Student: What is the starting design, and how does it sit on its target?

The target is a PadR family transcriptional regulator from unclassified Halobacteriales, possibly just one domain: MSHQRLDETADETAAALVETLRSHGAGEEDPAAVTAEILTETERSIEDADPLQIDHGLVTQSLEELLLMFVGLRTNDASGKGIMEDLDRFLGVQPSPGTVYPTLHDLDERGLLDVHELVQTKEYLIDDEGAAAQALREAARQHRAMGQLFQRALEDIGDQ

The starting binder is a 63-residue minibinder: MSERERRLAELEAKIEVAKRDFLEAYRRLQEEGPDDRKARIAKNNHARRLRILIEQYREVLRQ

Co-folded model of the target and the binder:
């Protein structure tokens, strides 16, 4: 039995796996469909948030968590380009590639993302789902705390 | 065992796990319904992982 015959069987196996993905609807959904649903729900839940606008400085402070969110929510093709498109489309910000790509690299080194080099692109997956969820929860807690602090101060400082 | 054969075997093992996980996530989505967002996300993430592994496997086959 030659190695050529084993390679031909492997090719047939790979083709069957691609068909399994296709027959189960993989790749049919808009890459950002889930993200769009969550953003719409967020806008509906926040008074005066149409459209949702986030200051560039706040995006920079939470960039790691935003990248984890976009990678985790994308239905397919979570490339660096796709993630940058999501930042622009959903948050109206365009951080430079010189900021975004090193941050993705750092997340990969820390075990929060896994990077896969393909022929023409890099794709990112959540690696440690627990750690990613914890990072998002911590960010949400911090931002909520800051917002509540300001709201309480306004009750006292107000026009009166 | 050659380096190529070792790499193919490693990918085959990862693909078996990823295929199982994808099919389970797909089954769960069918049970929960198309509006269950957690099930949709799980199915999508497992599909992406399987696709990436298949592409890596095919790349090694071309060597």
């Amino acid at each position: 039995m030659s190695h050529q015959r084993l390679d031909e069987t492997a090719d047939e196996t790979a083709a069957a796996l691609v068909e399994t993905l296709r027959s189960h609807g993989a790749g049919e959904e808009d890459p950002a469909a889930v993200t769009a649903e969550i953003l719409t729900e967020t806008e509906r839940s926040i008074e005066d948030a149409d459209p949702l606008q986030i200051d560039h400085g706040l995006v920079t402070q939470s960039l790691e968590e935003l990248l984890l969110m976009f990678v985790g929510l994308r239905t397919n093709d979570a490339s660096g380009k796709g993630i940058m498109e999501d930042l622009d489309r959903f948050l109206g910000v365009q951080p430079s590639p010189g900021t975004v790509y090193p941050t993705l690299h750092d997340l990969d080194e820390r075990g929060l993302l896994d990077v896969h080099e393909l022929v023409q692109t890099k794709e990112y997956l959540i690696d440690d789902e627990g750690a990613a969820a914890q990072a998002l929860r911590e960010a949400a807690r911090q931002h909520r705390a800051m917002g509540q602090l300001f709201q309480r101060a306004l009750e006292d400082i107000g026009d009166q | 065992m050659s380096e190529r054969e070792r790499r193919l075997a490693e990918l085959e093992a990862k693909i078996e796990v990823a295929k199982r996980d994808f099919l389970e996530a797909y089954r769960r989505l069918q049970e929960e319904g198309p509006d269950d967002r957690k099930a949709r996300i799980a199915k999508n993430n497992h599909a992406r992982r399987l696709r990436i592994l298949i592409e890596q496997y095919r790349e090694v086959l071309r060597q």

Tutor: The structures here are computed, and every verdict rests on a prediction rather than a measured affinity. The binder has two helices. The first lies against target Leu17, Leu21 and His24. The second runs from target Glu37, past a loop and the strands bearing His116 and Leu125, to Ala10 and Ala14. Midway along it, binder Arg48 hydrogen-bonds to the backbone of target Val71, Arg74 and Tyr124. Each new design is compared with the incumbent, the best so far.

Student: What happens with Y26I, R37E and I52L?

Tutor: Predicted affinity falls, so the starting design stays. Binder Arg37 forms salt bridges with target Glu37 and Glu41, whereas glutamate puts negative charge beside them, a plausible penalty. Binder Ile26 only grazes target His24, where tyrosine rested, and Leu52 trades target Leu118 for Glu123. No mutation can be blamed alone.

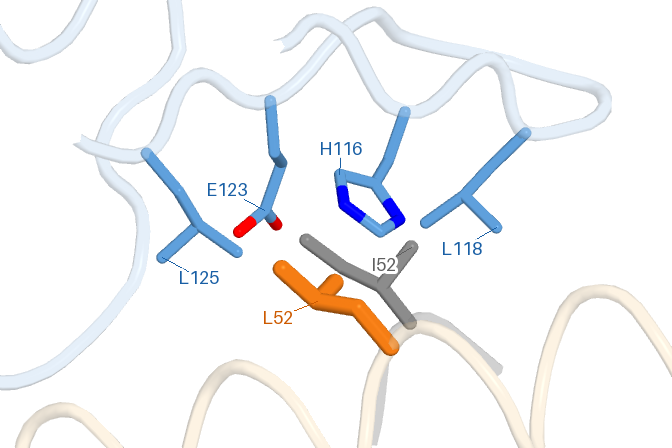
I52L near target His116, Leu118, Glu123 and Leu125, with the old side chain gray, the new one orange and target residues blue. Only one of the repeated predictions is pictured each time, with dashes for its possible hydrogen bonds; the text counts only contacts that most of the models share.

Student: How about R37L, K43Y and L50F?

Tutor: The calculation favors them, and this design becomes the incumbent. Binder Tyr43 hydrogen-bonds to the backbone of target His24, Gly25 and Ala26, where lysine hardly made contact. Phe50 reaches target Leu17 as well as Leu21. Binder Leu37 gives up the arginine's salt bridges, so the gains elsewhere presumably cover any cost.

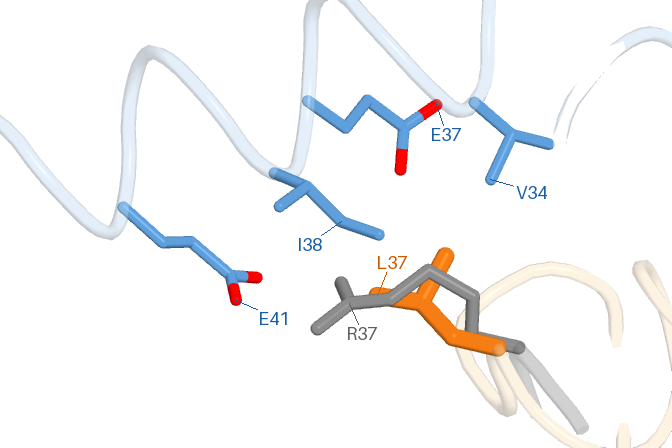
R37L beside target Val34, Glu37, Ile38 and Glu41.

Student: And E12L, in the first helix?

Tutor: It is expected to help, and is carried forward. The glutamate has no lasting target contact, and leucine just brushes target Thr13, so the contacts explain little. Removing negative charge near an acidic target might contribute.

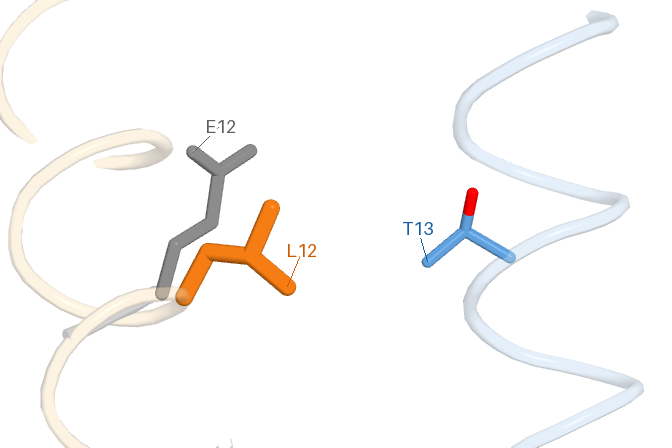
E12L with target Thr13.

Student: What do E5V, L23H, Y26H and F50W do?

Tutor: Predicted affinity drops sharply, and the incumbent stands. Both new histidines lose the contact their predecessors had with target His24, and Val5 loses a faint one with target Leu6. Binder Trp50 keeps target Leu17 and Leu21 but misses Thr20, which Phe50 reaches in the incumbent. Binder Ile15 and Phe22 also slip off those leucines, suggesting a loosened first helix.

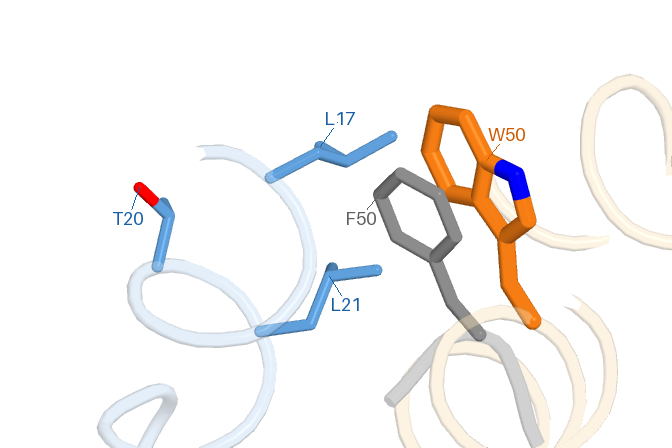
F50W against target Leu17, Thr20 and Leu21.

Student: What about A42R, N45M, I54V and Y57F?

Tutor: Predicted affinity rises, making this the incumbent. Binder Arg42 forms a salt bridge with target Glu129, where alanine offered nothing steady, and Met45 lies against the same glutamate. Val54 retains target Leu17 and Leu21, while Phe57 retains Ala10 and Ala14, a nonpolar patch with little obvious use for a hydroxyl. The new reach to Glu129 may matter, but the four share the credit.

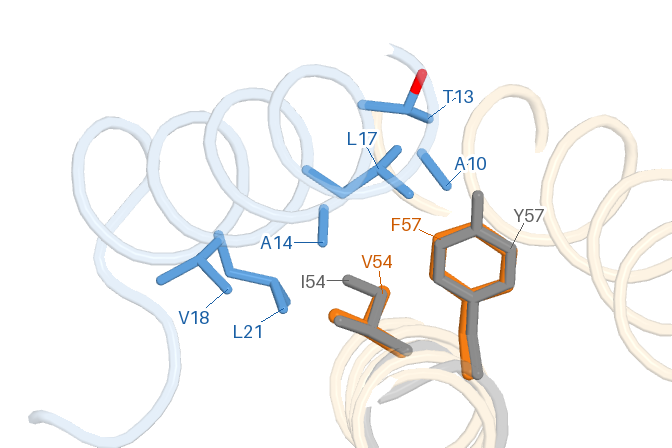
I54V and Y57F along target Ala10, Ala14, Leu17 and Leu21.

Student: How do L23F, R40Q and R51K fare?

Tutor: They are strongly disfavored by the calculation and are dropped. Neutral Gln40 touches target Val34 but loses the arginine's salt bridges to Glu29 and Glu37. Lys51 exchanges a salt bridge with target Glu123 for backbone hydrogen bonds to Ala26 and Gly27. Binder Phe23 adds target Thr20, but the lost charge pairs probably weigh more.

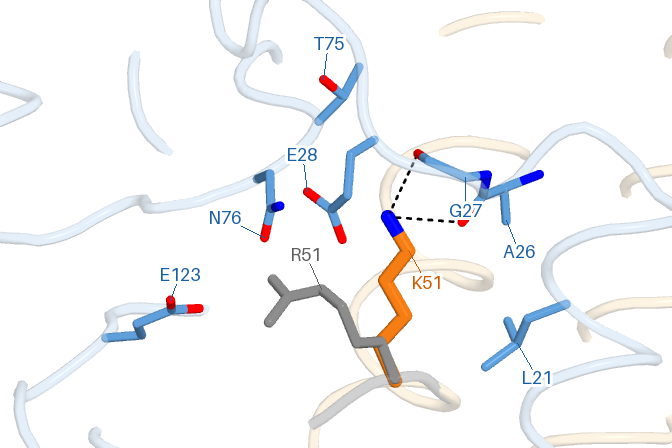
R51K among target Leu21, Ala26, Gly27 and Glu123.

Student: What follows from I15F, F22I and R48F?

Tutor: The predicted effect is strongly negative, and the binder cannot be placed reliably, so there are no new contacts to read. In the incumbent, which stays, Ile15 meets target Leu17 and Phe22 meets Leu21 and His24. A phenylalanine side chain cannot make Arg48's hydrogen bonds to the target backbone, a likely but unisolated cause.

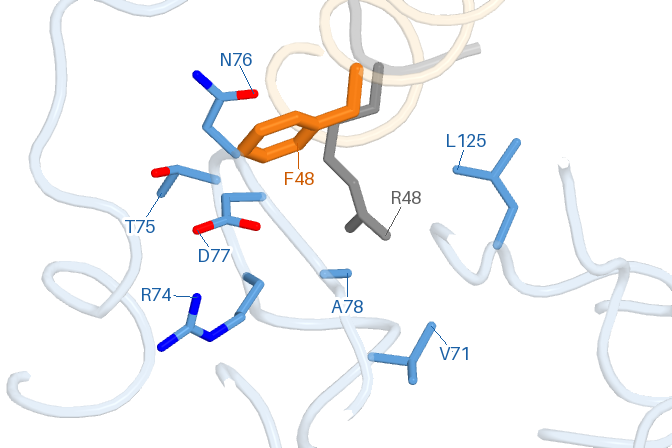
R48F laid onto the earlier design's pose, near target Val71, Arg74, Thr75, Asn76 and Leu125.

Student: And E59L?

Tutor: Predicted affinity is essentially unchanged, so Glu59 stays. Leucine keeps the glutamate's contact with target Val119 and adds Leu118. Extra nonpolar contact at this edge apparently earns little.

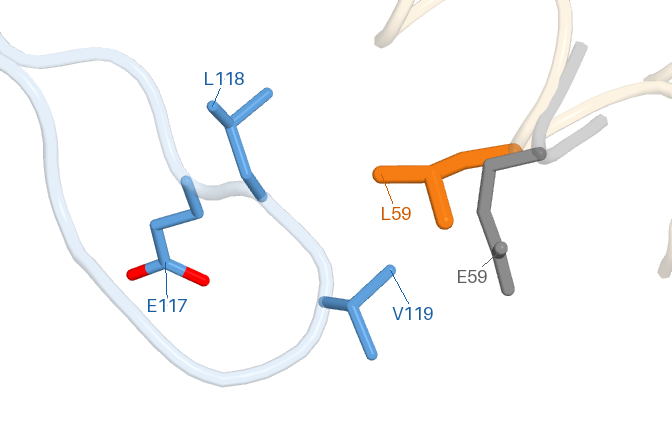
E59L beside target Leu118 and Val119.

Student: What do R42A, F50L, V54I and F57L give?

Tutor: Lower predicted affinity, and none is kept. Binder Ala42 loses the salt bridge to target Glu129. Leu50 holds target Leu21 but releases Leu17 and Thr20, Ile54 trades target Leu21 for Ala14, and Leu57 releases Ala14. The leucines seem to cover this target helix less well than the aromatic rings, though the lost charge could also matter.

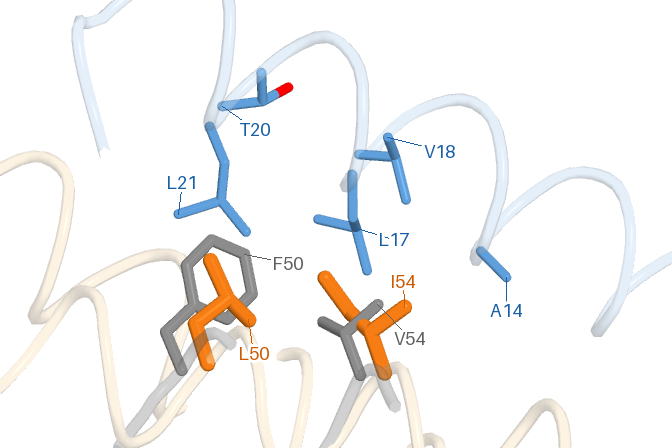
V54I and F50L facing target Ala14, Leu17, Thr20 and Leu21.

Student: What about F50I alone?

Tutor: It is expected to hurt badly, so Phe50 remains. Isoleucine still meets target Leu17 and Leu21 but loses Thr20. Farther along the helix, binder Arg58 loses target Val18 and Glu59 loses Val119. A shorter, branched side chain may fill the space poorly and alter how the helix sits.

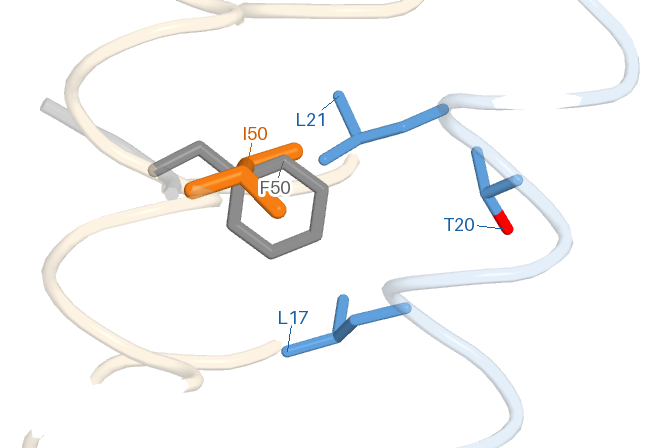
F50I with target Leu17, Thr20 and Leu21.

Student: How does a design with F22W, A47I, R48H and I52V compare?

Tutor: Its predicted affinity is far lower, and it is set aside. Binder His48 keeps the backbone hydrogen bond to target Arg74 and gains a bond to Glu123, but loses those to Val71 and Tyr124. Histidine plausibly lacks arginine's reach. Trp22 adds target Thr20, Ile47 settles against target Ala26, and Val52 keeps the same partners. Binder Arg40 also loses its salt bridge to target Glu29, so the cause is uncertain.

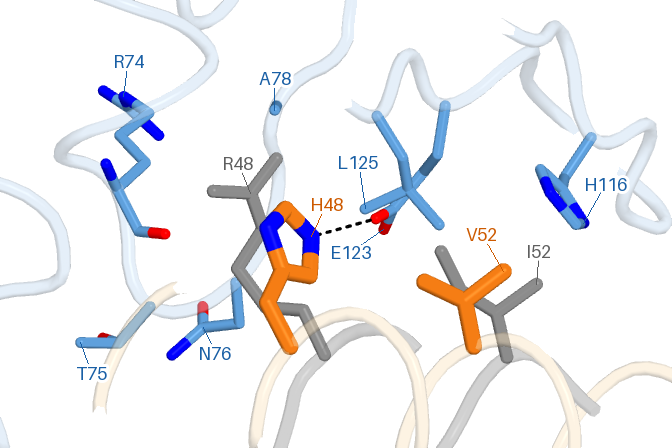
R48H and I52V near target Arg74, Asn76, His116, Glu123 and Leu125.

Student: And R40K?

Tutor: The predicted effect is negative, so arginine stays. Lysine rests on target Val34 and bridges to neither Glu29 nor Glu37. Since the charge is unchanged, the likely difference is arginine's longer reach and broad guanidinium group, which can engage both carboxylates.

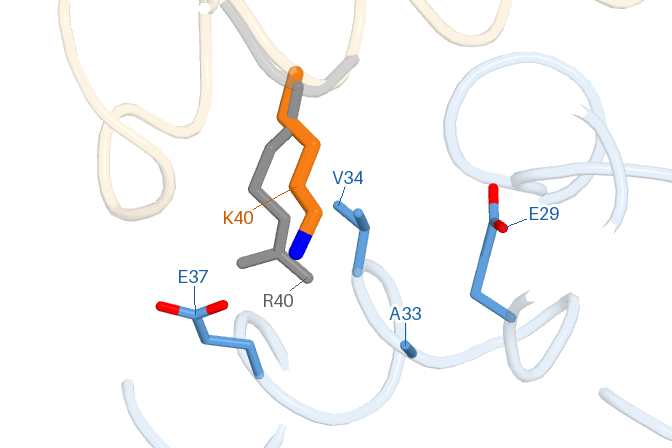
R40K near target Glu29, Val34 and Glu37.

Student: What happens with R40E, F57Y and L61Q?

Tutor: Predicted affinity falls steeply, and the incumbent holds. Binder Glu40 loses both salt bridges and brings negative charge toward an acidic patch. The binder shifts: Tyr57 moves from target Ala10 and Ala14 to Leu6, and Gln61 leaves Ala10 to hydrogen-bond with target Asp7. Tyr57 sat on those alanines in the starting design, so its hydroxyl alone is an unlikely explanation for the shift.

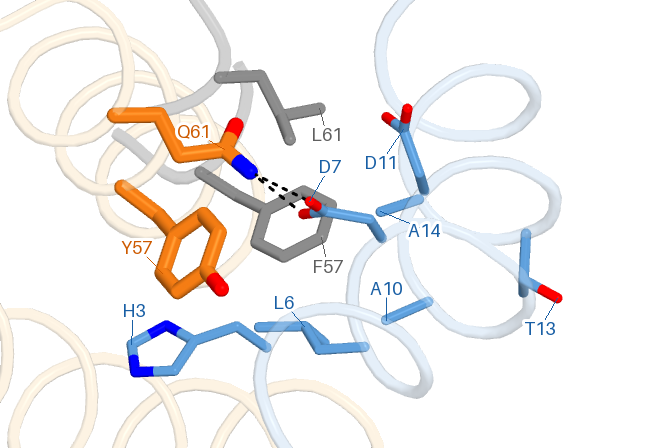
F57Y and L61Q near target Leu6, Asp7, Ala10 and Ala14.

Student: What does F50W do by itself?

Tutor: The calculation disfavors it heavily, and Phe50 is retained. Tryptophan meets the same target Leu17, Thr20 and Leu21, so its own contacts don't explain the loss. However, binder Ile15 leaves target Leu17, and Tyr43 loses its hydrogen bond to target Gly25. The larger ring may push its neighbors away. This mutation could also account for much of the loss in the earlier design containing it.

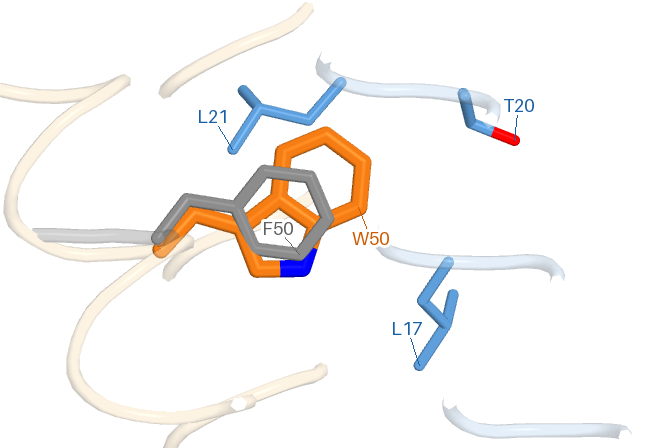
F50W beside target Leu17, Thr20 and Leu21.

Student: How about L23A, R40M, R48N and R49I?

Tutor: Together they are expected to hurt severely, and are discarded. No dependable placement emerges, so we can only consider what is removed: Leu23's contact with target His24, Arg40's salt bridges, Arg48's backbone bonds, and Arg49's links to target Leu125, Ile126 and Glu129. Stripping three arginines from a face that meets acidic side chains and backbone oxygens is a plausible cause.

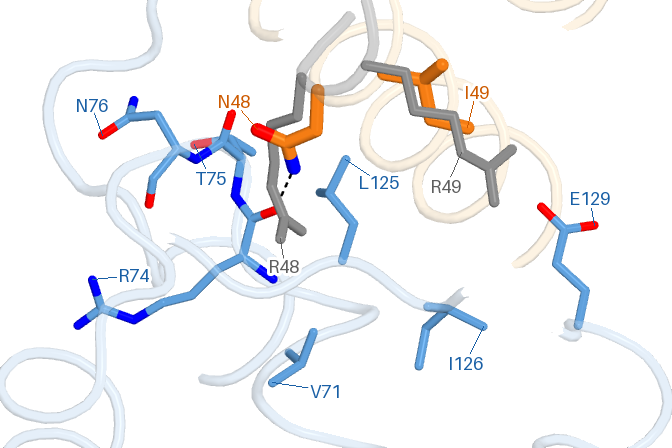
R48N and R49I near target Val71, Arg74, Leu125, Ile126 and Glu129.

Student: And L23M, L37V, R40K and I52V?

Tutor: Predicted affinity is much lower, leaving the incumbent in place. Binder Lys40 bridges to target Glu37 this time, but not Glu29. Val52 loses target Glu123, Val37 moves from target Glu37 to Ile38, and Met23 keeps target His24. R40K alone has a smaller predicted cost, so the other mutations probably add to it.

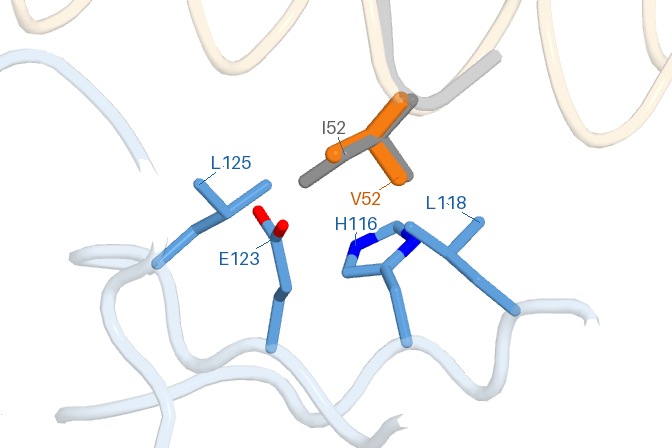
I52V beside target His116, Leu118, Glu123 and Leu125.

Student: Which design is best overall?

Tutor: The one carrying E12L, R37L, A42R, K43Y, N45M, L50F, I54V and Y57F. Its predicted affinity is far higher than the starting design's, and its interface is modelled with confidence.

Its sequence is: MSERERRLAELLAKIEVAKRDFLEAYRRLQEEGPDDLKARIRYNMHARRFRILVEQFREVLRQ

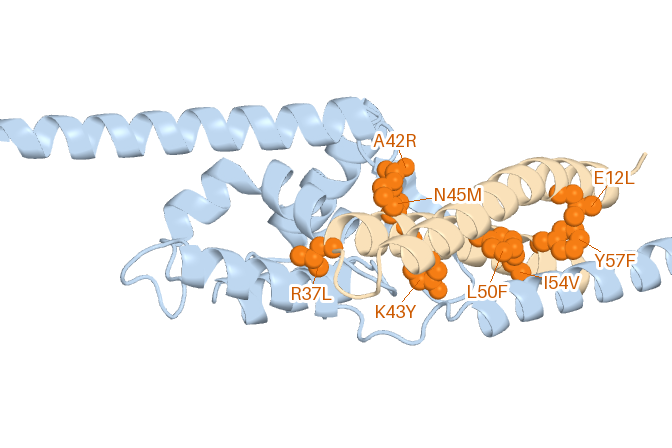
The final complex, with the target pale blue, the binder pale orange and side chains that differ from the start as orange spheres.

Student: So what does this target want from a binder?

Tutor: The predictions favor a closely fitted nonpolar face along the target helix from Ala10 to His24. Binder position 50 prefers phenylalanine against target Leu17, Thr20 and Leu21, with isoleucine and tryptophan each strongly disfavored. Binder Ile15, Phe22, Val54 and Phe57 complete that face, while Tyr43 bonds to the adjoining target backbone, though none of these is tested alone. Leucine is favored over glutamate at binder position 12.

They also favor arginines facing the target's acids and exposed backbone. Binder Arg40 pairs with target Glu29 and Glu37, and even lysine is a poorer substitute. Arg48 bonds to the backbone of target Val71, Arg74 and Tyr124, and every design replacing it has much lower predicted affinity, although always alongside other mutations. Binder Arg42 and Arg49 pair with target Glu129, and Arg51 with Glu123, again on evidence from combined changes.

The predictions argue against acidic side chains at binder positions 37 and 40, against shortening the central arginines, and against assuming that a bigger side chain or an extra contact will help.